# Mutating an antibody Fv against an Elstera nucleotidyl transferase domain protein

The binder covers one helix of the target and the loop that follows it, a surface where an exposed tryptophan and two arginines lie among smaller side chains. The target is a polymerase nucleotidyl transferase domain-containing protein from Elstera, and the binder is an antibody Fv. All structures, and all gains and losses in binding, are computed rather than measured.

Target sequence: MSRADLILLLRHHAPELQQAGVRHLSLFGSVARNEATESSDIDLAAEFAPDIRLDLWQLSAVQRQLSAVVGQRVDLVPEPVTRPALQQAIERDRVFVF

Starting design: VH: EVQLQESGAELMKPGASVKISCKATGYTRRNYDMEWIKQRPGHSLEWIGEIDIKKGSTYYNEKVKGKVTFTADASSNTAYMQLSSLTSEDSAVYYCARGHTPLDYWGQGTTLTVSS VL: DIELTQSPATLSVTPGDSVSLSCRASQSVDKGLHWYQQKSHESPRLLIKYASKLESGIPSRFSGSGSGTDFTLSINSVETEDFGVYFCQQAYDLTFTFGGGTKLDIK

Structure prediction before any mutation:
Amino acid sequence: MSRADLILLLRHHAPELQQAGVRHLSLFGSVARNEATESSDIDLAAEFAPDIRLDLWQLSAVQRQLSAVVGQRVDLVPEPVTRPALQQAIERDRVFVF
Amino acid sequence: EVQLQESGAELMKPGASVKISCKATGYTRRNYDMEWIKQRPGHSLEWIGEIDIKKGSTYYNEKVKGKVTFTADASSNTAYMQLSSLTSEDSAVYYCARGHTPLDYWGQGTTLTVSS
Amino acid sequence: DIELTQSPATLSVTPGDSVSLSCRASQSVDKGLHWYQQKSHESPRLLIKYASKLESGIPSRFSGSGSGTDFTLSINSVETEDFGVYFCQQAYDLTFTFGGGTKLDIK
């Protein structure tokens, strides 16, 4: 799946993601850089609504549904992140989805 | 490589409690939940629930509420499942498994036999 | 809970035959369906992930197809090592569920 096709697919599902509390969604990593292989994970960064209380199973549920929609492993990282190297990689690569 | 090692087989009497362990070793890219799955002889697989080993957060299948308690020791990367008030319906193989979607690592299984 | 219905319950085949196993979901799981093989006295082994992606180390005679509610696992030219039980699984919902299994037996 091309990066452009992936973005369109994710935007199509934006209402469900926003209902689950995702305010903004971005690509980063190898897919965002157009360097992905067939075995690459899809790295997504999500900004959740400020009043959302994230817990393990809600984050896991969003991640599982995204993986099912895409048909490929999605690694979902909630922003803001605490690891400086990860934050820098996200900002360097960021491609906004919504 | 991730490996999941479960505790040994158990023979228990009705009404007792048992605690099964699952130790994870090896590298993981992310902290995954530990999943627990039940399989009675000749039956399919039944998901029991999950635990985040680091945070201790748990989620149980509604069907097993009150029967099962998950705990974890983050320092040893070990998850525990305690079953209480055992009946013959609890006789099964219990697996731990790991992965966020799908379950790509499985323990060897712990056989629990509950007999009067 | 999302119910997964596997059919047939049992297949008896000769090595070399090609077979297809069915899994139907009670509601859409998109591509979030996985296939496992379980041989006698062993833990399940992941075969196919996300409906159609072959897990590393699994022979290419295995393939998967489908999306939404209808899914198929195909084995092209069954080998003696393929006999066992096959389960489909969804993790689309918060509650993971498995199908009832299809037993692949030698004729």
């Amino acid at each position: 799946m091309s990066r452009a096709d992936l973005i369109l697919l994710l935007r199509h599902h934006a209402p469900e993601l926003q209902q689950a509390g995702v305010r903004h969604l971005s690509l980063f990593g190898s897919v965002a850089r157009n360097e992905a292989t067939e075995s690459s994970d899809i790295d997504l960064a999500a900004e959740f609504a400020p009043d959302i209380r994230l817990d393990l199973w809600q984050l896991s549920a969003v991640q599982r549904q995204l993986s099912a929609v895409v048909g490929q492993r999605v690694d979902l990282v909630p922003e803001p992140v605490t690891r400086p190297a990860l934050q820098q990689a996200i900002e360097r690569d960021r491609v906004f989805v919504f | 490589e991730v490996q999941l090692q479960e505790s040994g087989a158990e023979l228990m009497k009705p009404g007792a409690s048992v605690k099964i362990s699952c130790k994870a070793t090896g590298y993981t890219r992310r902290n995954y939940d530990m999943e627990w799955i039940k399989q009675r002889p000749g039956h399919s697989l039944e998901w029991i629930g999950e635990i985040d080993i680091k945070k201790g957060s748990t989620y149980y299948n509604e069907k097993v509420k009150g029967k099962v308690t998950f705990t974890a020791d983050a320092s040893s990367n070990t998850a525990y499942m305690q079953l209480s008030s055992l009946t013959s319906e609890d006789s099964a193989v219990y697996y731990c498994a790991r992965g966020h979607t799908p379950l790509d690592y499985w323990g060897q299984g712990t056989t629990l036999t509950v007999s009067s | 809970d999302i119910e997964l219905t596997q059919s047939p319950a049992t297949l008896s085949v000769t090595p070399g035959d090609s077979v297809s196993l069915s899994c139907r979901a009670s509601q859409s799981v998109d591509k979030g369906l996985h296939w496992y093989q379980q041989k006698s006295h062993e833990s399940p082994r992941l075969l196919i992930k996300y409906a159609s992606k072959l897990e590393s180390g699994i022979p290419s005679r295995f393939s998967g197809s489908g999306s939404g509610t209808d899914f198929t696992l195909s084995i092209n030219s069954v080998e003696t090592e393929d006999f066992g039980v096959y389960f489909c699984q969804q993790a689309y919902d918060l509650t993971f569920t498995f199908g009832g299994g299809t037993k692949l037996d030698i004729k």

Residues are numbered sequentially along each chain, not by an antibody scheme. At the start, the light chain makes most of the contacts. CDR-L3 lies along the target helix from W57 to A68, CDR-L1 meets the helix end, and CDR-L2 covers the loop from G71 to R73.

## 1. Light-chain Y50W/Y92Q

Y50 in CDR-L2 rests against target S67, G71, Q72 and R73, and Y92 in CDR-L3 against target Q65 and A68. Our model suggests that Y50W/Y92Q hinders recognition of the target, so the starting design stays.

W50 keeps the tyrosine's partners, but Q92 loses target Q65, and light-chain A91 loses its backbone hydrogen bond to target R64. A new salt bridge from heavy-chain E50 to target R64 and a hydrogen bond from light-chain K53 to target Q72 apparently do not compensate.

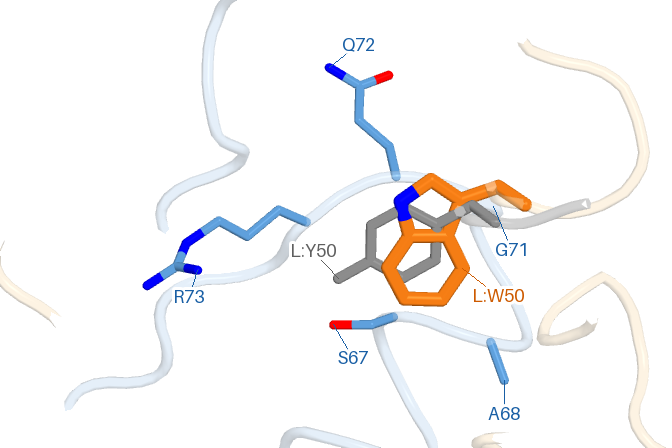
Light-chain Y50W, with the old side chain gray, the new one orange, and target S67, A68 and G71 to R73 blue. In every panel, a dashed line is a polar contact in that particular model; the discussion ignores those that don't recur across predictions.

## 2. Heavy-chain R30E and light-chain G32R

R30 in CDR-H1 grazes target D75, and G32 in CDR-L1 grazes target A68. When R30E/G32R is modeled, the complex is greatly destabilized, and the pair is dropped.

No reliable binding pose emerges. Glutamate may repel target D75, or arginine may not fit where glycine sat.

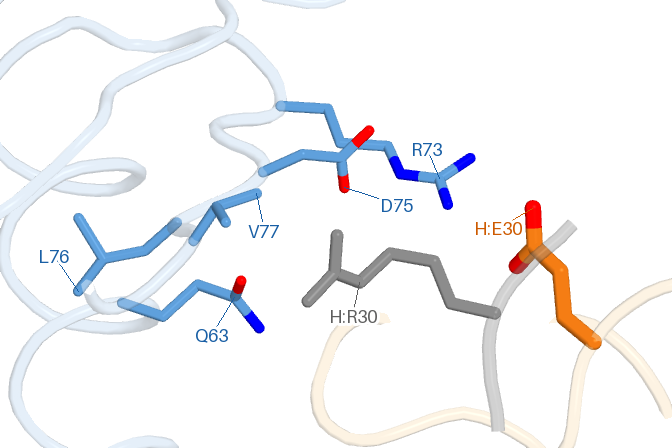
Heavy-chain R30E, laid onto the earlier pose, near target Q63, R73 and D75.

## 3. Heavy-chain D52T and light-chain Y50V

D52 in CDR-H2 only brushes target L56, whereas Y50 covers the target loop. With D52T/Y50V in the binder, predicted affinity falls sharply, and neither mutation is kept.

The variant cannot be placed with confidence. A short, branched valine probably cannot span the surface that the ring covers, though D52T may contribute.

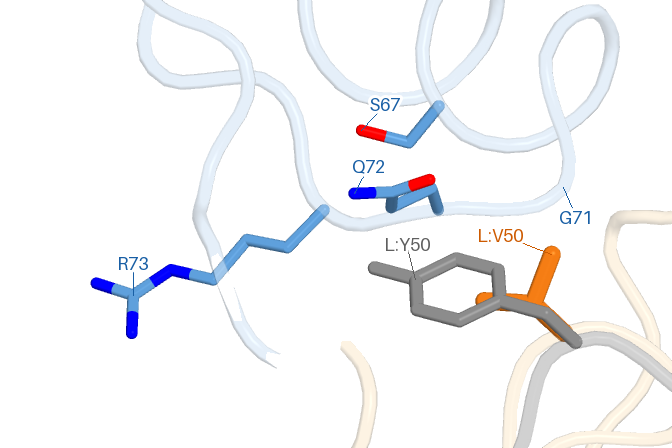
Light-chain Y50V, laid onto the earlier pose, with target S67, G71, Q72 and R73.

## 4. Light-chain Y50S/A91Y

This step changes the loop-covering Y50 along with A91 in CDR-L3, which has a backbone hydrogen bond to target R64. All told, the variant is predicted to bind far more weakly and is set aside.

Its position on the target is uncertain. Serine gives up the ring's packing surface, and a tyrosine at 91 may crowd target R64.

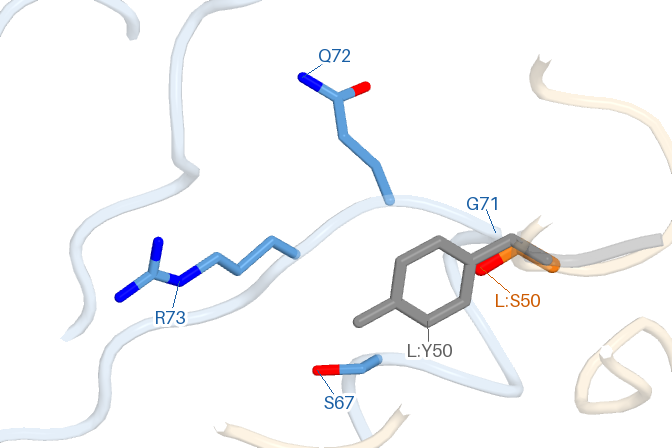
Light-chain Y50S, overlaid on the earlier pose, with target S67, G71, Q72 and R73.

## 5. Light-chain D30G/Y50H

D30 in CDR-L1 touches target A68 and V69, just before the loop under Y50. With D30G/Y50H in place, the modeled binder appears to fall far short of the starting design, which is retained.

No dependable complex is found. Both side chains shrink, which plausibly thins the packing around the helix end.

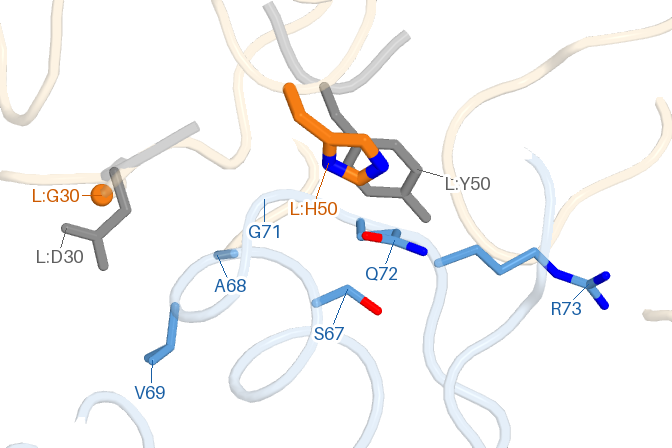
Light-chain D30G/Y50H with target S67 to V69 and G71 to R73.

## 6. Heavy-chain R30I and light-chain G32L

Hydrophobic residues replace R30 and G32, which lightly touch target D75 and A68, respectively. The variant's computed affinity, set against the best design so far, comes out far behind, and it is discarded.

The pose is again unresolved. Leucine and arginine differ in chemistry, so steps 2 and 6 hint at a size limit at light-chain 32, but both also remove heavy-chain R30.

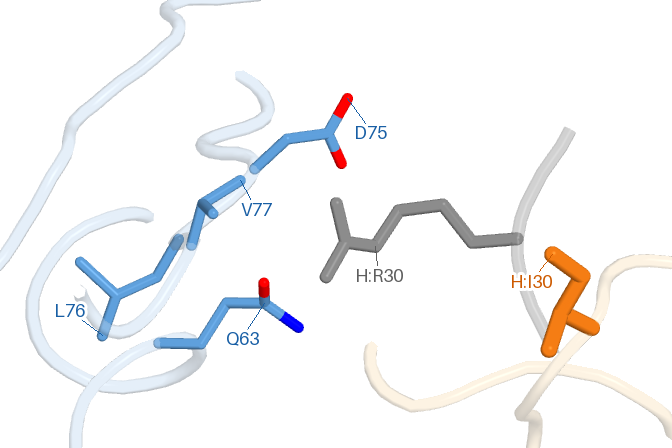
Heavy-chain R30I, overlaid on the earlier pose, near target Q63, D75, L76 and V77.

## 7. Light-chain Y50M/L94T

Y50 sits on the target loop, while L94 in CDR-L3 meets target W57 and A61 at the other end of the helix. Our model suggests that Y50M/L94T severely hinders recognition, so the starting design stays.

There is no trustworthy pose to inspect. Flexible methionine may substitute poorly for a flat ring, and threonine offers less hydrophobic surface than leucine.

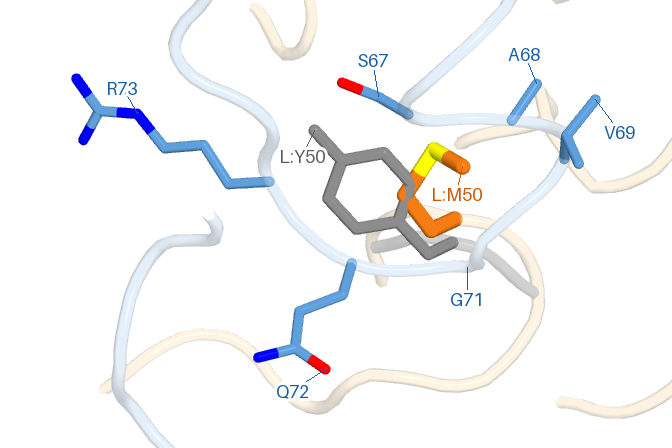
Light-chain Y50M, laid onto the earlier pose, with target S67 to V69 and G71 to R73.

## 8. Light-chain D30Y/D93G

D30 lies against target A68 and V69, and D93 in CDR-L3 has a backbone hydrogen bond to target R64. When D30Y/D93G is modeled, the complex is greatly stabilized, and this becomes the best design so far.

Y30 keeps the old contacts and reaches a second target helix, packing against H13 and hydrogen bonding to E16. G93 preserves the backbone bond, which needs no side chain. Light-chain L94 leaves target A61 but gains a backbone hydrogen bond to target W57, which now also meets heavy-chain W47 and light-chain F96. Tyrosine's reach and a more pliable CDR-L3 may both help, and this step does not separate them.

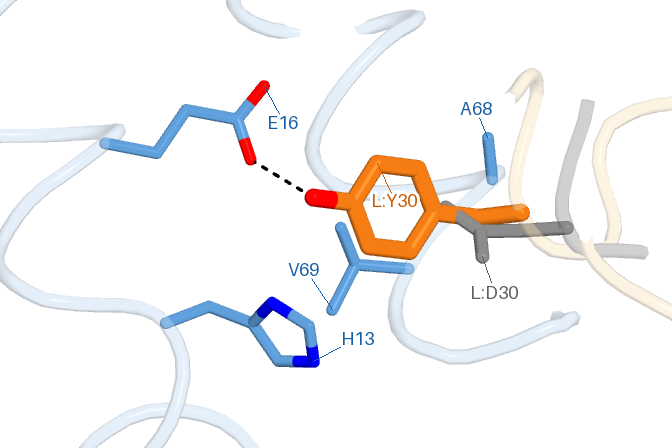
Light-chain D30Y with target H13, E16, A68 and V69.

## 9. Light-chain Y30H/Y50Q

Y30 now bridges the two target helices, and Y50 still covers the loop. When Y30H/Y50Q goes into the binder, predicted affinity drops steeply, so both tyrosines stay.

The model settles on no clear pose. Histidine may fall short of target E16, and glutamine lacks an aromatic face for the loop.

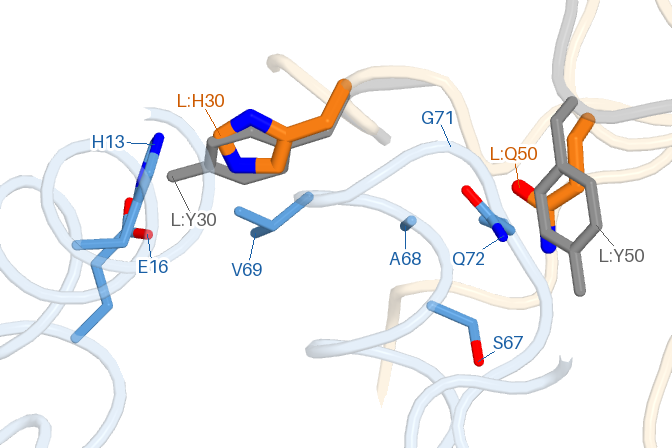
Light-chain Y30H/Y50Q with target H13, E16, S67 to V69, G71 and Q72.

## 10. Light-chain K53S/F96K

K53 in CDR-L2 hydrogen bonds to the backbone of target G71, and F96 in CDR-L3 lies against target W57 and R64. All told, the variant is expected to bind much more weakly and is not kept.

S53 makes no lasting contact, and light-chain L94 switches its backbone bond from target W57 to R64. K96 loses target W57 and brings a positive charge next to R64. Repulsion is a likely cause, although the lost bond to G71 may add to it.

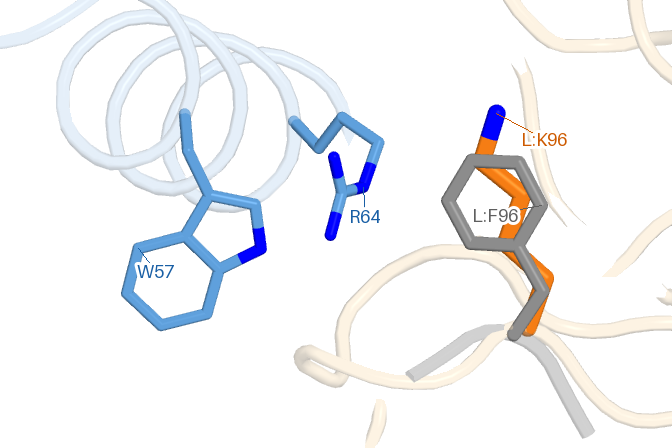
Light-chain F96K with target W57 and R64.

## 11. Light-chain L94N/F96L

L94 has a backbone hydrogen bond to target W57, and F96 touches target W57 and R64. With L94N/F96L in place, the modeled binder appears to roughly match the best design so far, which is retained.

N94 makes its backbone bond to target R64 instead, and L96 touches only R64. These W57 contacts therefore seem dispensable, which supports charge as a problem in step 10.

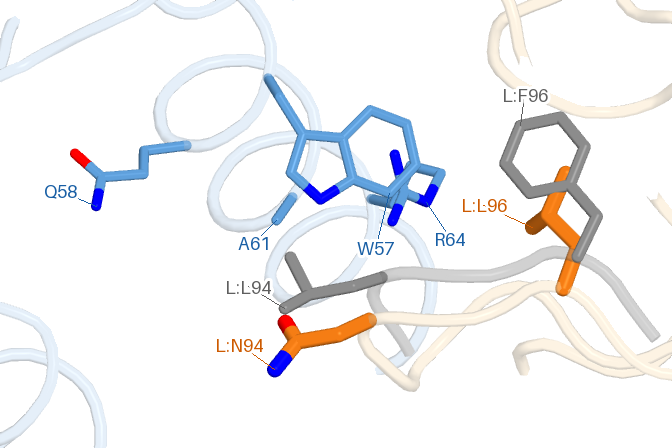
Light-chain L94N/F96L with target W57, Q58, A61 and R64.

## 12. Heavy-chain N31D/T58S

Neither N31 in CDR-H1 nor T58 in CDR-H2 contacts the target consistently. The predicted affinity of N31D/T58S comes out ahead, making it the best design so far.

The new residues make no stable contact either, so contacts do not explain the gain. Longer-range attraction between heavy-chain D31 and target R73 is only a conjecture.

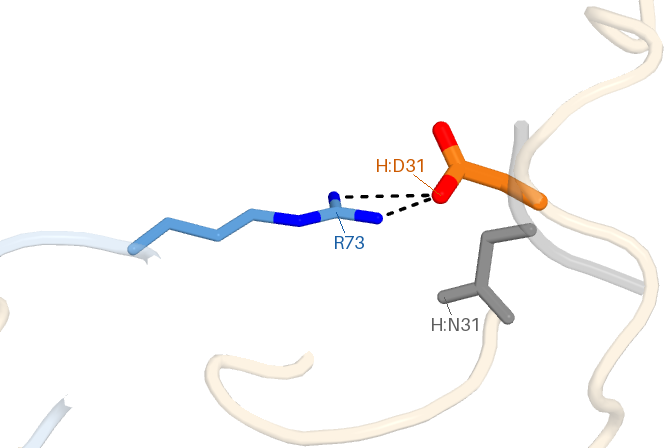
Heavy-chain N31D with target R73.

## 13. Heavy-chain H100N and light-chain Y92V

H100 in CDR-H3 hydrogen bonds to target Q63 and R73, and Y92 rests on target Q65 and A68. Our model suggests that H100N/Y92V has little effect on recognition, and it is not carried forward.

N100 only skims target R73, and V92 only skims A68. Target W57 trades its contacts with heavy-chain W47 and light-chain F96, and its bond to light-chain L94, for packing with heavy-chain S57 and light-chain L94. L94 also regains target A61, and this repacking may offset the losses.

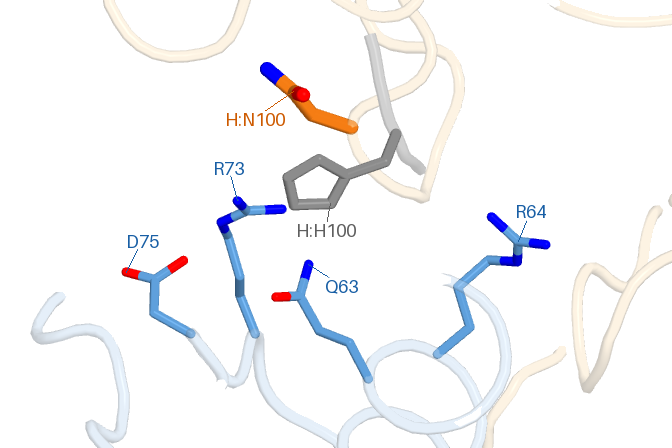
Heavy-chain H100N with target Q63, R64, R73 and D75.

## 14. Light-chain Y30I/G32I

Y30 engages target H13, E16, A68 and V69, while G32 sits just within reach of A68. When Y30I/G32I is modeled, the complex is strongly destabilized, and the pair is dropped.

No convincing pose results. Isoleucine cannot reproduce the bond to target E16, and a bulky residue at light-chain 32 may again obstruct the helix.

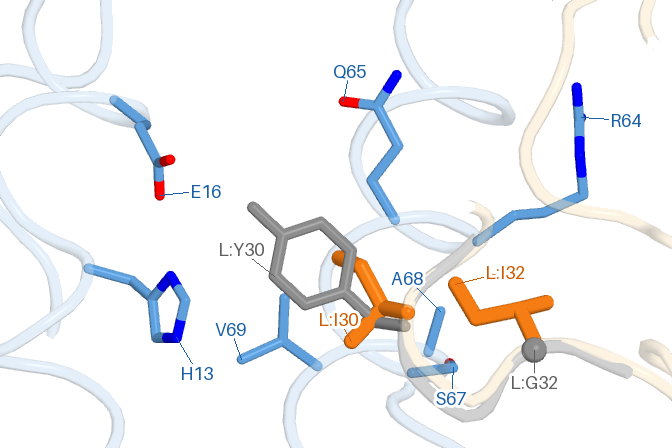
Light-chain Y30I/G32I, laid onto the earlier pose, with target H13, E16, R64, Q65 and S67 to V69.

## 15. Light-chain V29L/Y50K

V29 in CDR-L1 has marginal contact with target A68, and Y50 spans target S67 and G71 to R73. Putting V29L/Y50K into the binder lowers computed affinity greatly, so neither is adopted.

The binding geometry is undetermined. Lysine removes the ring and may repel target R73, while leucine could distort CDR-L1.

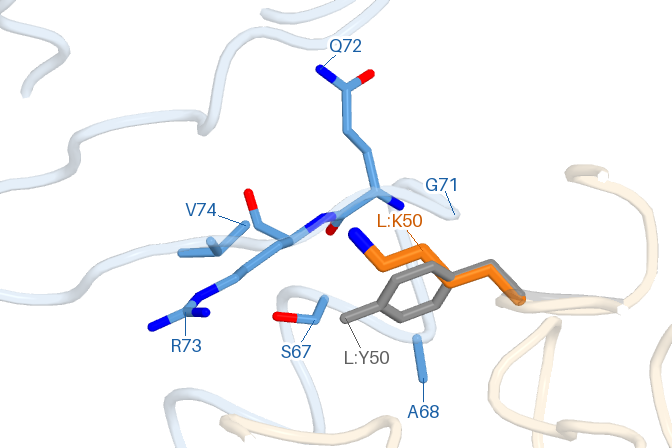
Light-chain Y50K, overlaid on the earlier pose, with target S67, A68 and G71 to V74.

## 16. Light-chain Y30L/Y92D

Y30 bonds to target E16 and touches H13, A68 and V69, and Y92 covers target Q65 and A68. All told, the variant is predicted to bind far more weakly and is discarded.

L30 keeps the packing but not the hydrogen bond, and D92 disengages. Target W57 loses the contacts gained in step 8. Heavy-chain E50 forms a salt bridge with target R64, heavy-chain R30 meets target D75, and light-chain L94 meets target A61, evidently without making up the difference. Since valine at 92 is tolerated in step 13, the missing hydroxyl at 30 or the new charge at 92 is the likelier cost.

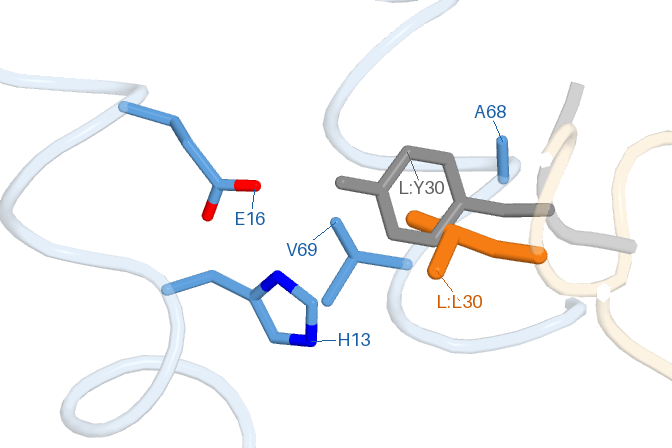
Light-chain Y30L with target H13, E16, A68 and V69.

## 17. Heavy-chain D31M and light-chain L94W

D31 has no persistent target contact, and L94 has its backbone bond to target W57. The predicted affinity of D31M/L94W comes out about even with the best design so far, which stays.

W94 makes backbone bonds to target W57 and R64 and lies against W57, Q58 and A61, while M31 stays unengaged. Either the extra contacts add little, or losing D31 cancels their benefit.

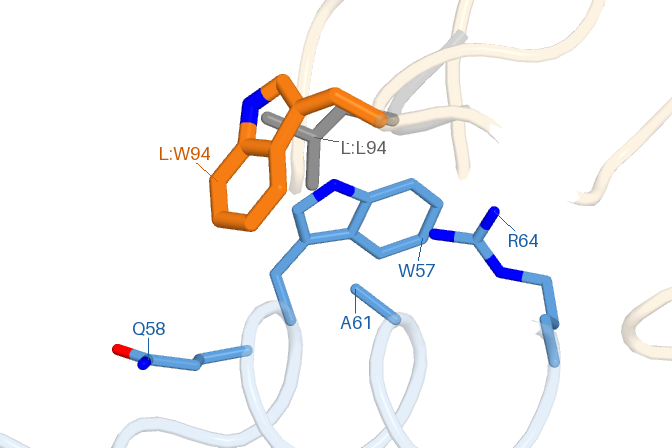
Light-chain L94W with target W57, Q58, A61 and R64.

## The best design and what the target favors

The best design overall comes from step 12. It carries light-chain D30Y/D93G and heavy-chain N31D/T58S, has a confidently modeled interface, and is predicted to bind far better than the start.

Final design: VH: EVQLQESGAELMKPGASVKISCKATGYTRRDYDMEWIKQRPGHSLEWIGEIDIKKGSSYYNEKVKGKVTFTADASSNTAYMQLSSLTSEDSAVYYCARGHTPLDYWGQGTTLTVSS VL: DIELTQSPATLSVTPGDSVSLSCRASQSVYKGLHWYQQKSHESPRLLIKYASKLESGIPSRFSGSGSGTDFTLSINSVETEDFGVYFCQQAYGLTFTFGGGTKLDIK

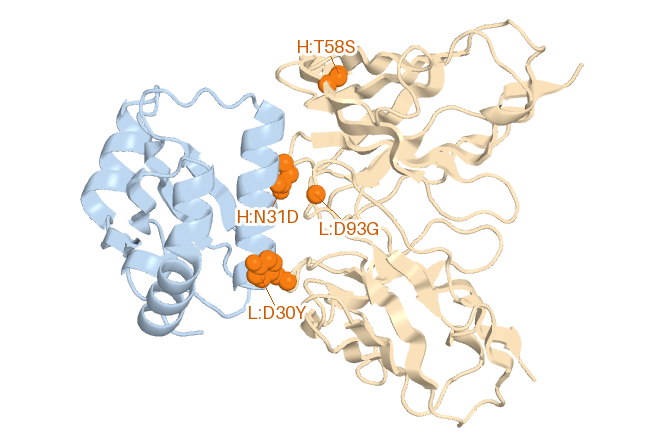
The final complex, with the target pale blue, the binder pale orange, and side chains that differ from the start as orange spheres.

Every step changes two residues, so preferences at single positions are inferences. The predictions favor tyrosine at light-chain 30, where it packs against both helices and bonds to target E16, and at light-chain 50, where it covers the target loop. Every variant lacking Y50 fares worse, and only the one with tryptophan keeps a clear pose.

Along the helix, the predictions favor a CDR-L3 that offers backbone hydrogen bonds to target R64, with small residues at light-chain 91 and 93 and an uncharged, hydrophobic one at 96. Light-chain 92 and 94 and heavy-chain 100 make contacts but tolerate some change, and target W57 accepts several packing arrangements.

The predictions disfavor bulk at light-chain 32, positive charge beside target R64 or R73, and possibly an acid at light-chain 92. They also give no reason to trade either key tyrosine for a salt bridge to target R64, since both variants that gain one are predicted to bind more weakly.